# Tuning a nanobody against a NIPSNAP family containing protein

Target, a NIPSNAP family containing protein: MKTIQLRTYTIVDGEFDAFLEWWKEWMPRVRAAAGFGIEFAYAVRESNQFVWAVSIEGDEAAFLELESTYMASEGRAEAFAGVPQRVAVSKVGFVEALA

Starting nanobody, numbered sequentially like the target: QVQLVESGGGSVQAGGSLRLSCAASGNTSSISEVGWFRQAPGKEREGVAALSVGGGTTYYADSVKGRFTVSLDNAKNTVYLQMNSLKPEDTALYYCAAITKSGTGGRFEPEFYNYWGQGTQVTVSA

Folding the sequences together gives this model.
């Protein structure tokens, strides 16, 4: 069973390229190390949005438990060290894959 | 690096009170804001209260205004969340989180808190 979480961010004006550079440097590696897969990641430059999805093999309860461990992890702390707030609004939720 | 440890969680009947503590260690002088978040089963993590360290300004989610108070003890490097008039819908894991590099992002956006604690459970029975 695969659980997929969609993450949609609106990025602060003027911060888009810096956000993408940081995301590419850190997120694939630290998410994989924590046990997440990345289903896709898209930069939507026209509207200053970044849309991506992370997944695990397991149910929603397992996902949320792993997410809590990840949020407090040393790996995440390293990735976010010195990183300013660049997301203005986020929307995060579980989704069902259709394709 | 900064480490955050929550404590003070427990079980209480509706209408009761609890005080949570968030003890900070490590490079604590770099902290500019501390926030409290909570996460109920099957729900997204949501912001509850925040305190700006420099100015002492506090912020609250509408659902907790008037019931919760955030405060800071600089001598102990500890932020408190006083929770009064607790309701069953306040049942959640409560996390503290810290920002060390301010930006123009939204307050209570979990993606930008640099450090997080492991959480402390609060259970409010009817």
């Amino acid at each position: 069973m695969k659980t997929i979480q969609l993450r949609t961010y609106t990025i602060v004006d003027g911060e888009f390229d810096a956000f993408l550079e940081w995301w590419k440097e850190w997120m694939p590696r630290v998410r994989a190390a924590a046990g997440f897969g990345i289903e896709f990641a898209y930069a939507v430059r026209e509207s200053n949005q970044f849309v991506w999805a992370v997944s695990i093999e397991g149910d929603e309860a397992a996902f949320l438990e792993l997410e809590s461990t990840y949020m407090a992890s040393e790996g995440r702390a390293e990735a976010f060290a010195g990183v300013p707030q660049r997301v203005a609004v986020s929307k995060v939720g579980f989704v069902e894959a259709l394709a | 690096q900064v480490q955050l440890v929550e404590s003070g969680g427990g079980s209480v009947q509706a209408g009761g009170s609890l005080r949570l503590s968030c003890a900070a260690s490590g490079n604590t002088s770099s902290i500019s804001e501390v926030g409290w978040f909570r996460q109920a089963p099957g729900k997204e993590r949501e912001g509850v209260a925040a305190l700006s360290v420099g100015g002492g300004t506090t912020y609250y989610a509408d659902s907790v205004k008037g019931r919760f108070t955030v405060s800071l003890d600089n001598a102990k490097n500890t932020v408190y969340l006083q929770m009064n008039s607790l309701k069953p819908e306040d049942t959640a894991l409560y996390y503290c989180a810290a920002i060390t590099k301010s930006g123009t992002g939204g307050r209570f956006e979990p993606e930008f808190y640099n450090y997080w604690g492991q959480g402390t459970q609060v259970t409010v029975s009817a």

Every structure and binding effect here is computed rather than measured.

## 1. Gly106Ile

Gly106, in the nanobody's CDR3 loop, only grazes target Val87 and Ala88. Computed for Gly106Ile: weaker binding than the starting design, which remains the reference. The mutant has no reliable pose. Isoleucine branches right beside the backbone and may restrict a bend that glycine allows.

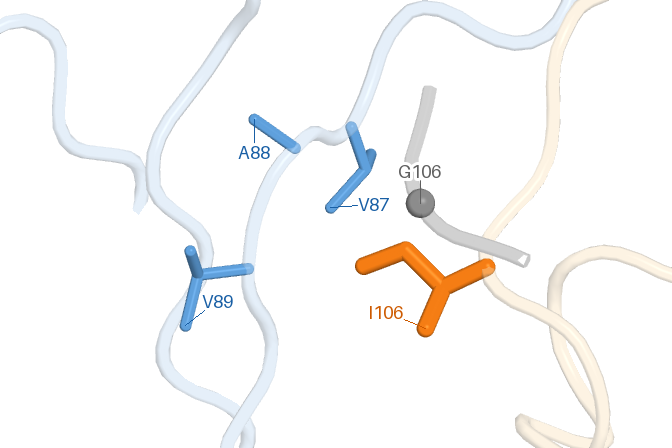
Gly106Ile beside target Val87, Ala88 and Val89, with the old side chain gray, the new one orange and target residues blue. Throughout, dashed lines are the polar contacts of just the one model drawn; the text follows the consensus of the predictions, so the two can differ.

## 2. Gly103Ser + Glu111Phe + Tyr113Glu

In CDR3, the backbones of Gly103 and Tyr113 hydrogen-bond to target Gln85 and Arg76, respectively. Glu111 forms a salt bridge with target Arg7 and a hydrogen bond with Tyr9. The mutant is predicted to bind less tightly than the reference, and its placement is uncertain. Phenylalanine cannot replace the salt bridge, though any of the changes could be responsible.

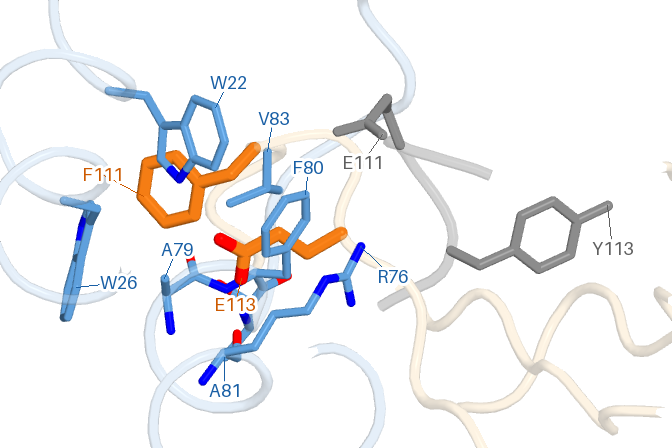
Glu111Phe and Tyr113Glu laid onto the reference pose, near target Trp22, Arg76 and Phe80.

## 3. Glu109Phe

CDR3's Glu109 lies against a target strand, touching Val89 and hydrogen-bonding to the side chain and backbone of Ser90. Benchmarked against the reference, the mutant ranks lower for predicted binding. No dependable pose emerges. A phenyl ring probably fails to satisfy the polar groups that the carboxylate pairs with.

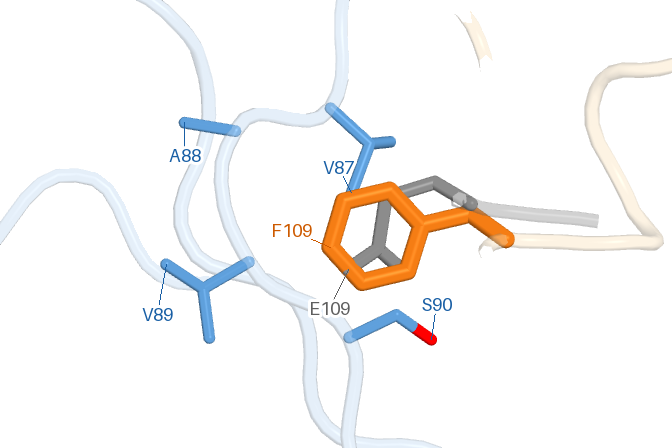
Glu109Phe beside target Val87, Ala88, Val89 and Ser90.

## 4. Thr100Ser + Lys101Tyr + Gly106Phe

Within CDR3, Thr100 has no lasting target contact, Lys101 rests on the target loop at Gly82, Val83 and Pro84, and Gly106 brushes target Val87 and Ala88. The expectation is that these changes leave binding about the same, so they are not kept. Ser100 stays free, Tyr101 touches only target Gly82, and Phe106 meets target Ala88. Gains and losses may cancel, and bulk alone seems not to be the obstacle at 106.

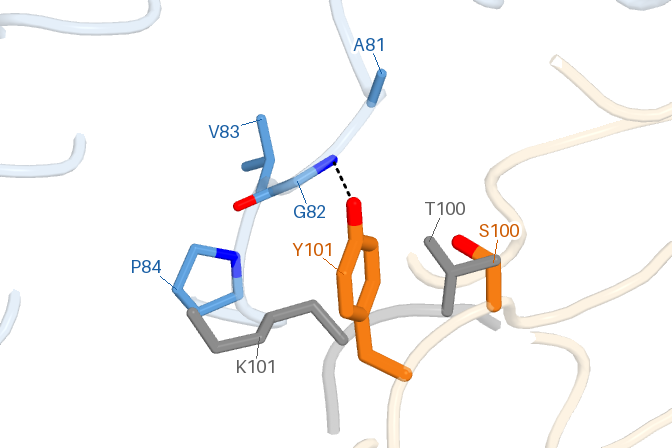
Lys101Tyr and Thr100Ser beside target Ala81, Gly82, Val83 and Pro84.

## 5. Ser102Thr + Gly105Ala + Phe112Leu

Ser102 skims target Pro84 and Gln85, while Gly105 skims target Val12, Gln85, Val87 and Ala88. Further along CDR3, Phe112 sits against target Gln85 and Val87. Engineered into the reference, these changes loosen predicted binding. The pose is unresolved, so the contacts cannot show which change matters.

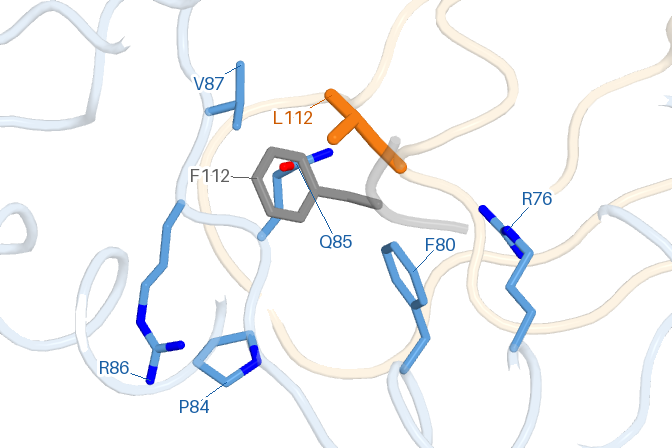
Phe112Leu near target Arg76, Phe80, Gln85 and Val87.

## 6. Thr104Ser

Thr104 of CDR3 makes only glancing contact with target Val12 and Gln85. Computed for Thr104Ser: weaker binding than the reference, with no trustworthy pose. Such faint contacts do not explain the loss; perhaps threonine's methyl group helps shape the loop.

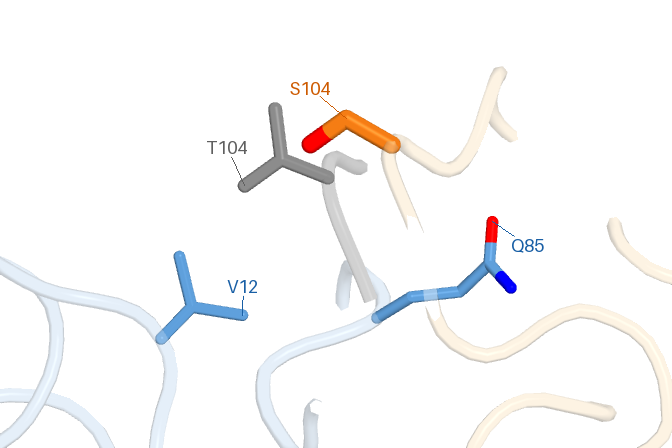
Thr104Ser laid onto the reference pose, beside target Val12 and Gln85.

## 7. Glu111Met

Glu111 pairs its charge with target Arg7, and both leans on and hydrogen-bonds to target Tyr9. The modelled complex holds together less tightly than the reference, and the nanobody finds no settled position. Methionine has similar reach but no charge, which suggests that this site needs the carboxylate.

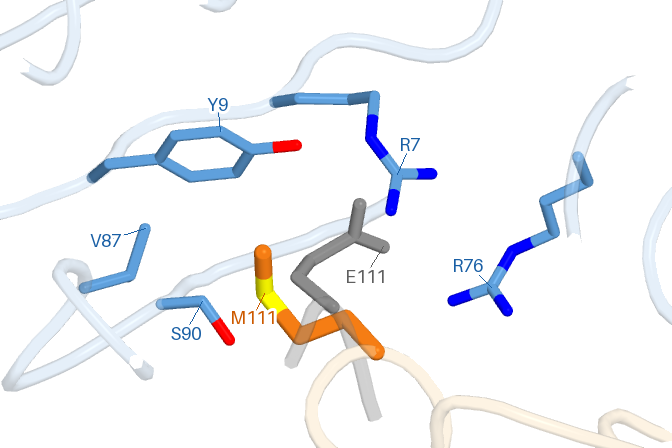
Glu111Met among target Arg7, Tyr9, Arg76, Val87 and Ser90.

## 8. Ile99Pro

Ile99, near the start of CDR3, rests against target Gln85. Set against the reference, the mutant ranks lower for predicted binding. Its pose is unreliable. Proline removes a backbone NH and restricts the chain, which may distort the base of the loop.

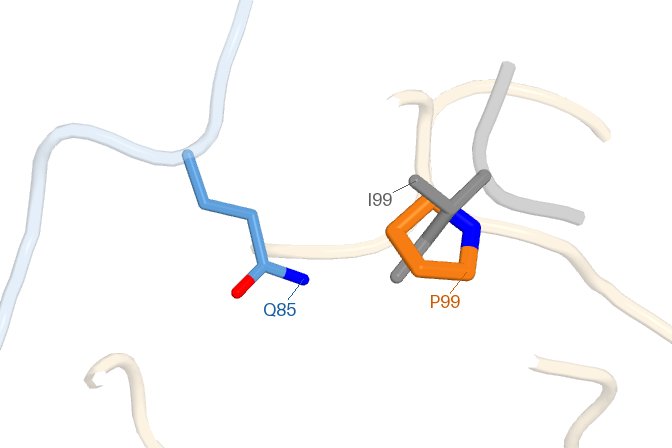
Ile99Pro beside target Gln85.

## 9. Ser102Thr + Gly105Ser + Tyr115Lys

Ser102 and Gly105 lightly touch the target around Gln85, and Tyr115, at the end of CDR3, lies on target Ala77. These changes are expected to weaken binding, so the starting design is still the reference. No clear pose is found. This mutant and mutant 5 both carry Ser102Thr and replace Gly105, but neither isolates a cause.

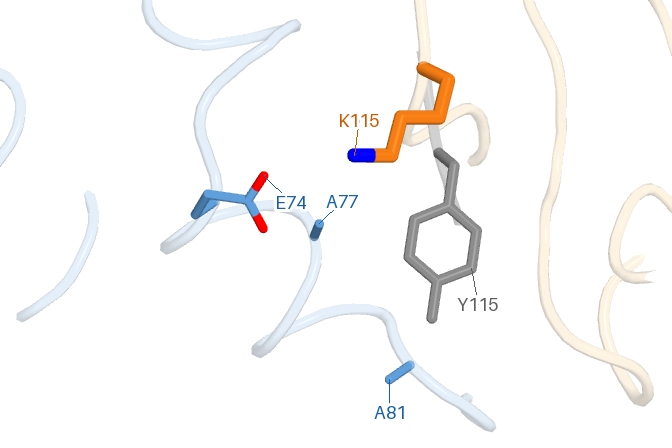
Tyr115Lys near target Glu74, Ala77 and Ala81.

## 10. Ser102Tyr

Ser102 has only marginal contact with Pro84 and Gln85 in the target loop. Introduced into the reference, Ser102Tyr tightens predicted binding, and this mutant becomes the new reference. Tyr102 still only grazes the same residues. Its ring offers more surface, but the modelled contacts do not account for the gain.

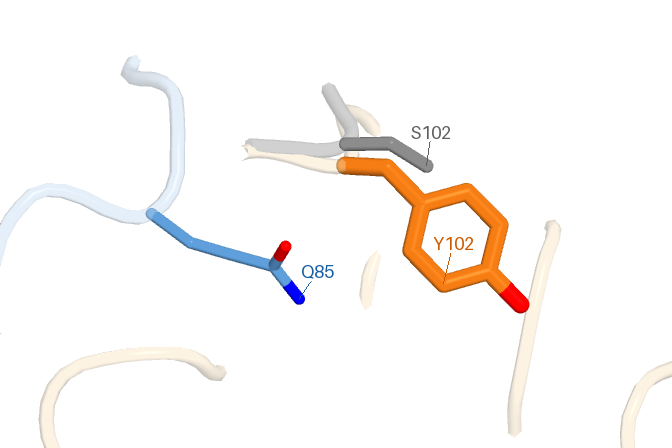
Ser102Tyr beside target Gln85.

## 11. Glu109Asp + Glu111Asp + Phe112Leu

In the current reference, Glu109 lies along target Ala88 to Ser90 and hydrogen-bonds to Ser90. Glu111 engages target Arg7, Tyr9 and Val87, and Phe112 rests on target Gln85. Computed for this mutant: much tighter binding. All three changes pass into the reference.

The pose shifts. Asp109 keeps a hydrogen bond to target Ser90 and gains a salt bridge to Arg7. Asp111 forms salt bridges with target Arg7, Arg31 and Arg76, while Leu112 covers target Gln85 and Val87. Thr100 now hydrogen-bonds to the backbone of target Val83. In the framework, Tyr95 loses its bond to target Ser68, and Glu44 moves from target Val92 to Leu64, close to the like charge of Glu60.

The shorter acids plausibly let the loop settle against the target's arginines, but no single change can take the credit. Phe112Leu also appears in mutant 5, so its companions seem to matter.

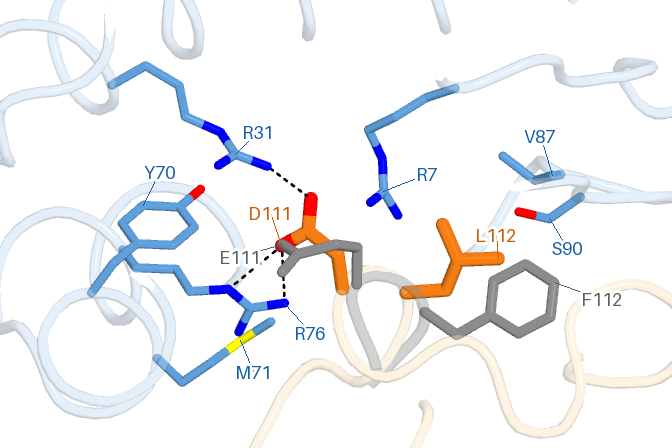
Glu111Asp and Phe112Leu near target Arg7, Arg31, Arg76 and Val87, with the old binder laid onto the new pose.

## 12. Thr100Val

Thr100 hydrogen-bonds to the backbone of target Val83. The mutant is predicted to bind about as tightly as the reference, which stays unchanged. Val100 lies against target Gly82, Val83 and Pro84 and makes a backbone hydrogen bond with Gln85. Valine has threonine's shape without the hydroxyl, and these contacts may offset the lost bond.

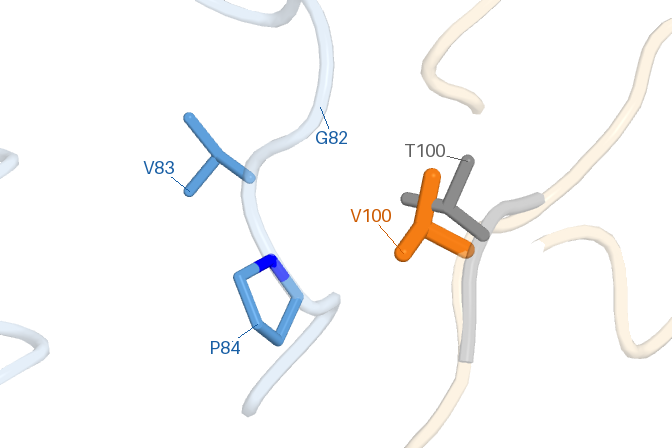
Thr100Val beside target Gly82, Val83 and Pro84.

## 13. Gly103Pro

Gly103 now only brushes target Gln85. Benchmarked against the reference, the mutant ranks higher for predicted binding and replaces it. Pro103 has no persistent target contact, but the backbone of neighboring Tyr102 gains a hydrogen bond to target Gln85. Glu44 is no longer near target Glu60, and Asp109 loses its packing against target Ser90. Proline probably acts indirectly, stiffening CDR3 in a shape that suits the target.

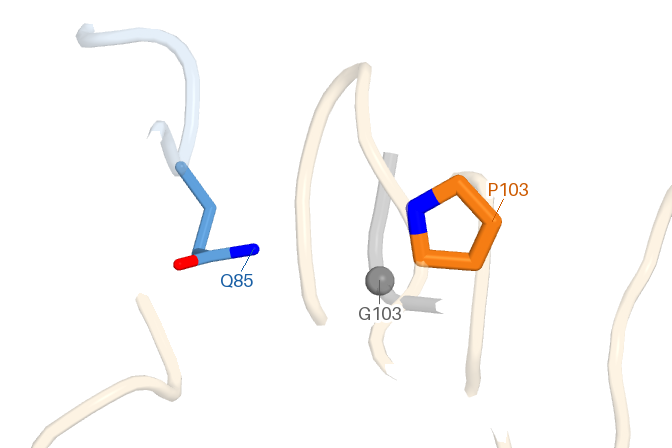
Gly103Pro near target Gln85.

## 14. Tyr102Arg + Leu112Phe + Asn114Ser

In this reference, Tyr102 nestles against target Val12, Glu15, Pro84 and Gln85, hydrogen-bonding to Glu15 and Gln85. Leu112 contacts target Tyr9, Gln85 and Val87, and CDR3's Asn114 hydrogen-bonds to the backbone of target Phe80 and Val83. The expectation is that these changes greatly weaken binding. No convincing pose remains. Arginine could in principle pair with target Glu15, but several well-placed side chains are replaced at once, and their effects cannot be separated.

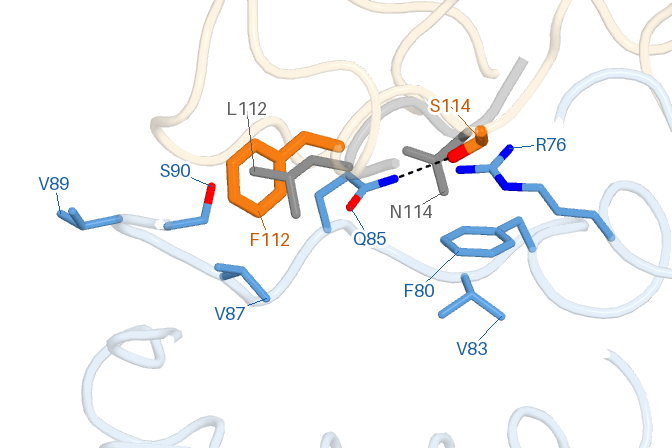
Leu112Phe and Asn114Ser near target Phe80, Val83, Gln85 and Val87.

## 15. Thr100Leu + Tyr102Asn + Leu112Gln

Thr100 hydrogen-bonds to the target backbone at Val83 and Gln85, Tyr102 spans target Glu15 and Pro84, and Leu112 sits by target Tyr9 and Val87. Built into the reference, these changes sharply loosen predicted binding. The pose is indeterminate. Losing a hydroxyl at 100, a ring at 102 and a nonpolar side chain at 112 could each contribute.

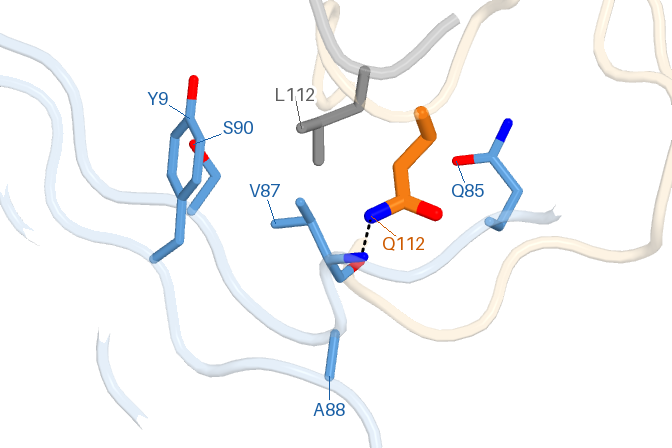
Leu112Gln among target Tyr9, Gln85, Val87 and Ser90.

## 16. Pro110Ser + Tyr113Asn + Tyr115Leu

CDR3's Pro110 grazes target Met71 and Arg76, and the Tyr113 backbone hydrogen-bonds to that arginine. Tyr115 rests on target Ala81 and bonds to the backbone of Gly82. Computed for this mutant: much weaker binding than the reference.

The nanobody adopts a different pose. Ser110 hydrogen-bonds to target Arg7 and Arg76 and touches Tyr70 and Met71. Asn113 bonds to target Val83 and Gln85, and Leu115 lies on target Met71 and Arg76. These contacts do not explain the drop, but the proline and tyrosines may support the loop shape that the reference pose needs.

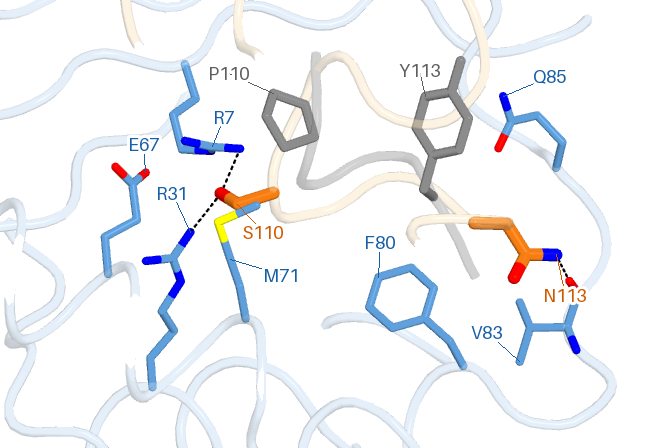
Pro110Ser and Tyr113Asn near target Arg7, Met71, Val83 and Gln85.

## 17. Asn114Tyr

Asn114 hydrogen-bonds to the target backbone at Phe80 and Val83, where a helix gives way to a loop. The mutant is predicted to bind far less tightly than the reference, and cannot be placed reliably. A compact amide suits exposed backbone groups, whereas tyrosine probably cannot reproduce that geometry and may crowd the site.

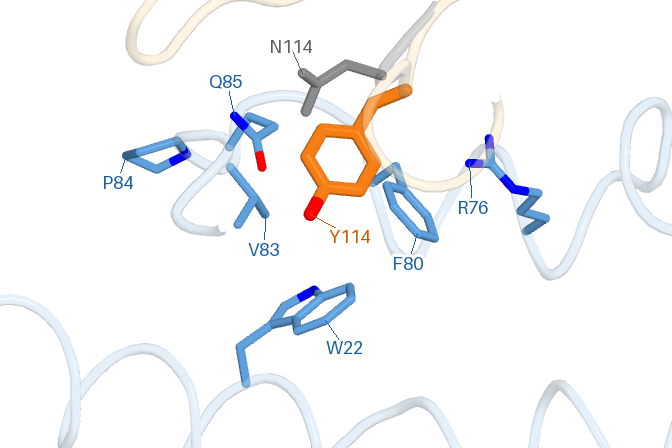
Asn114Tyr laid onto the reference pose, near target Trp22, Phe80 and Val83.

## 18. Ile99Leu

Ile99 still leans on target Gln85. Compared with the reference, the mutant ranks about equally for predicted binding and is not adopted. Leu99 keeps that contact. Among small rearrangements, Lys101 gains a salt bridge to target Glu15, while Tyr102 loses contact with target Pro84. Either aliphatic side chain appears adequate at 99.

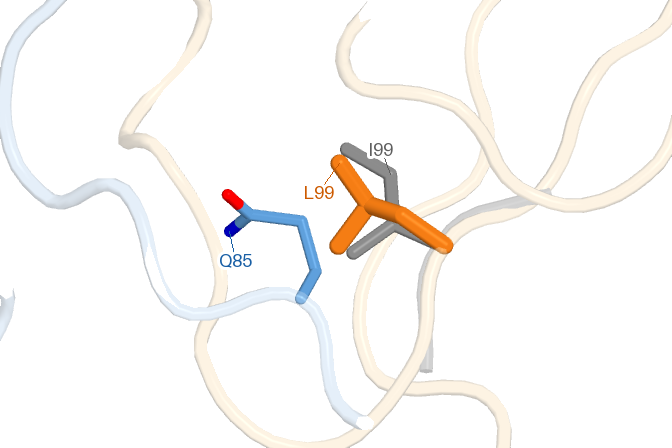
Ile99Leu beside target Gln85.

## 19. Leu112Ala

Leu112 fills the space between target Tyr9, Gln85 and Val87. Trimming it to alanine is expected to weaken binding greatly relative to the reference. No reliable pose survives. A lone methyl group probably leaves this largely nonpolar patch unfilled.

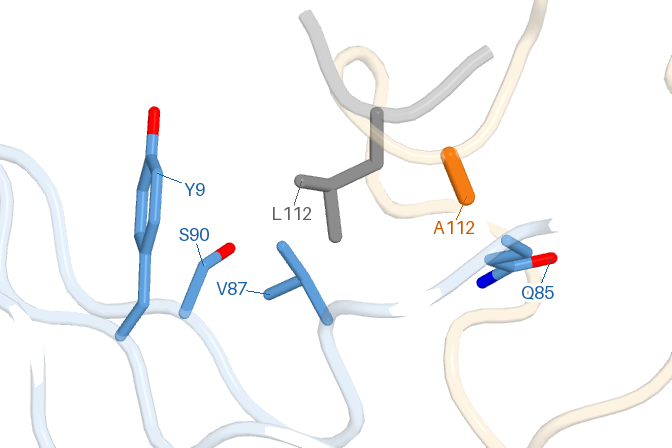
Leu112Ala among target Tyr9, Gln85, Val87 and Ser90.

## What this target wants

The best design is mutant 13, carrying Ser102Tyr + Gly103Pro + Glu109Asp + Glu111Asp + Phe112Leu. Its interface is confidently modelled, and it is predicted to bind far better than the start.

Its sequence: QVQLVESGGGSVQAGGSLRLSCAASGNTSSISEVGWFRQAPGKEREGVAALSVGGGTTYYADSVKGRFTVSLDNAKNTVYLQMNSLKPEDTALYYCAAITKYPTGGRFDPDLYNYWGQGTQVTVSA

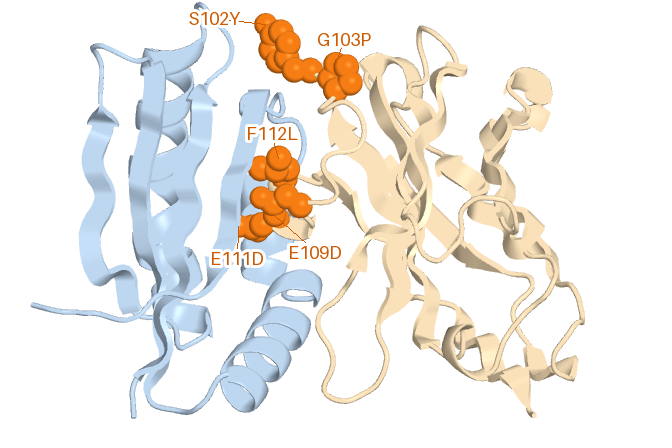
The final complex, with the target pale blue, the binder pale orange and side chains that differ from the start as orange spheres.

The predictions favor an interface carried by CDR3. They favor short acids at binder positions 109 and 111, facing target Ser90 and the cluster of Arg7, Arg31 and Arg76, together with leucine at 112 against target Tyr9 and Val87. These three are supported as a set.

Along the target loop from Phe80 to Gln85, the predictions favor asparagine at binder position 114 for backbone hydrogen bonds, threonine or valine at 100, and isoleucine or leucine at 99. Tyrosine at 102 reaches toward target Glu15, and proline at 103 seems to hold it in place.

They disfavor nonpolar replacements for the binder's acids, alanine at 112, tyrosine at 114, proline at 99, and replacing Pro110, Tyr113 and Tyr115 together. Even lightly touching positions call for care, since Thr104Ser and Gly106Ile each lower the starting design's predicted binding.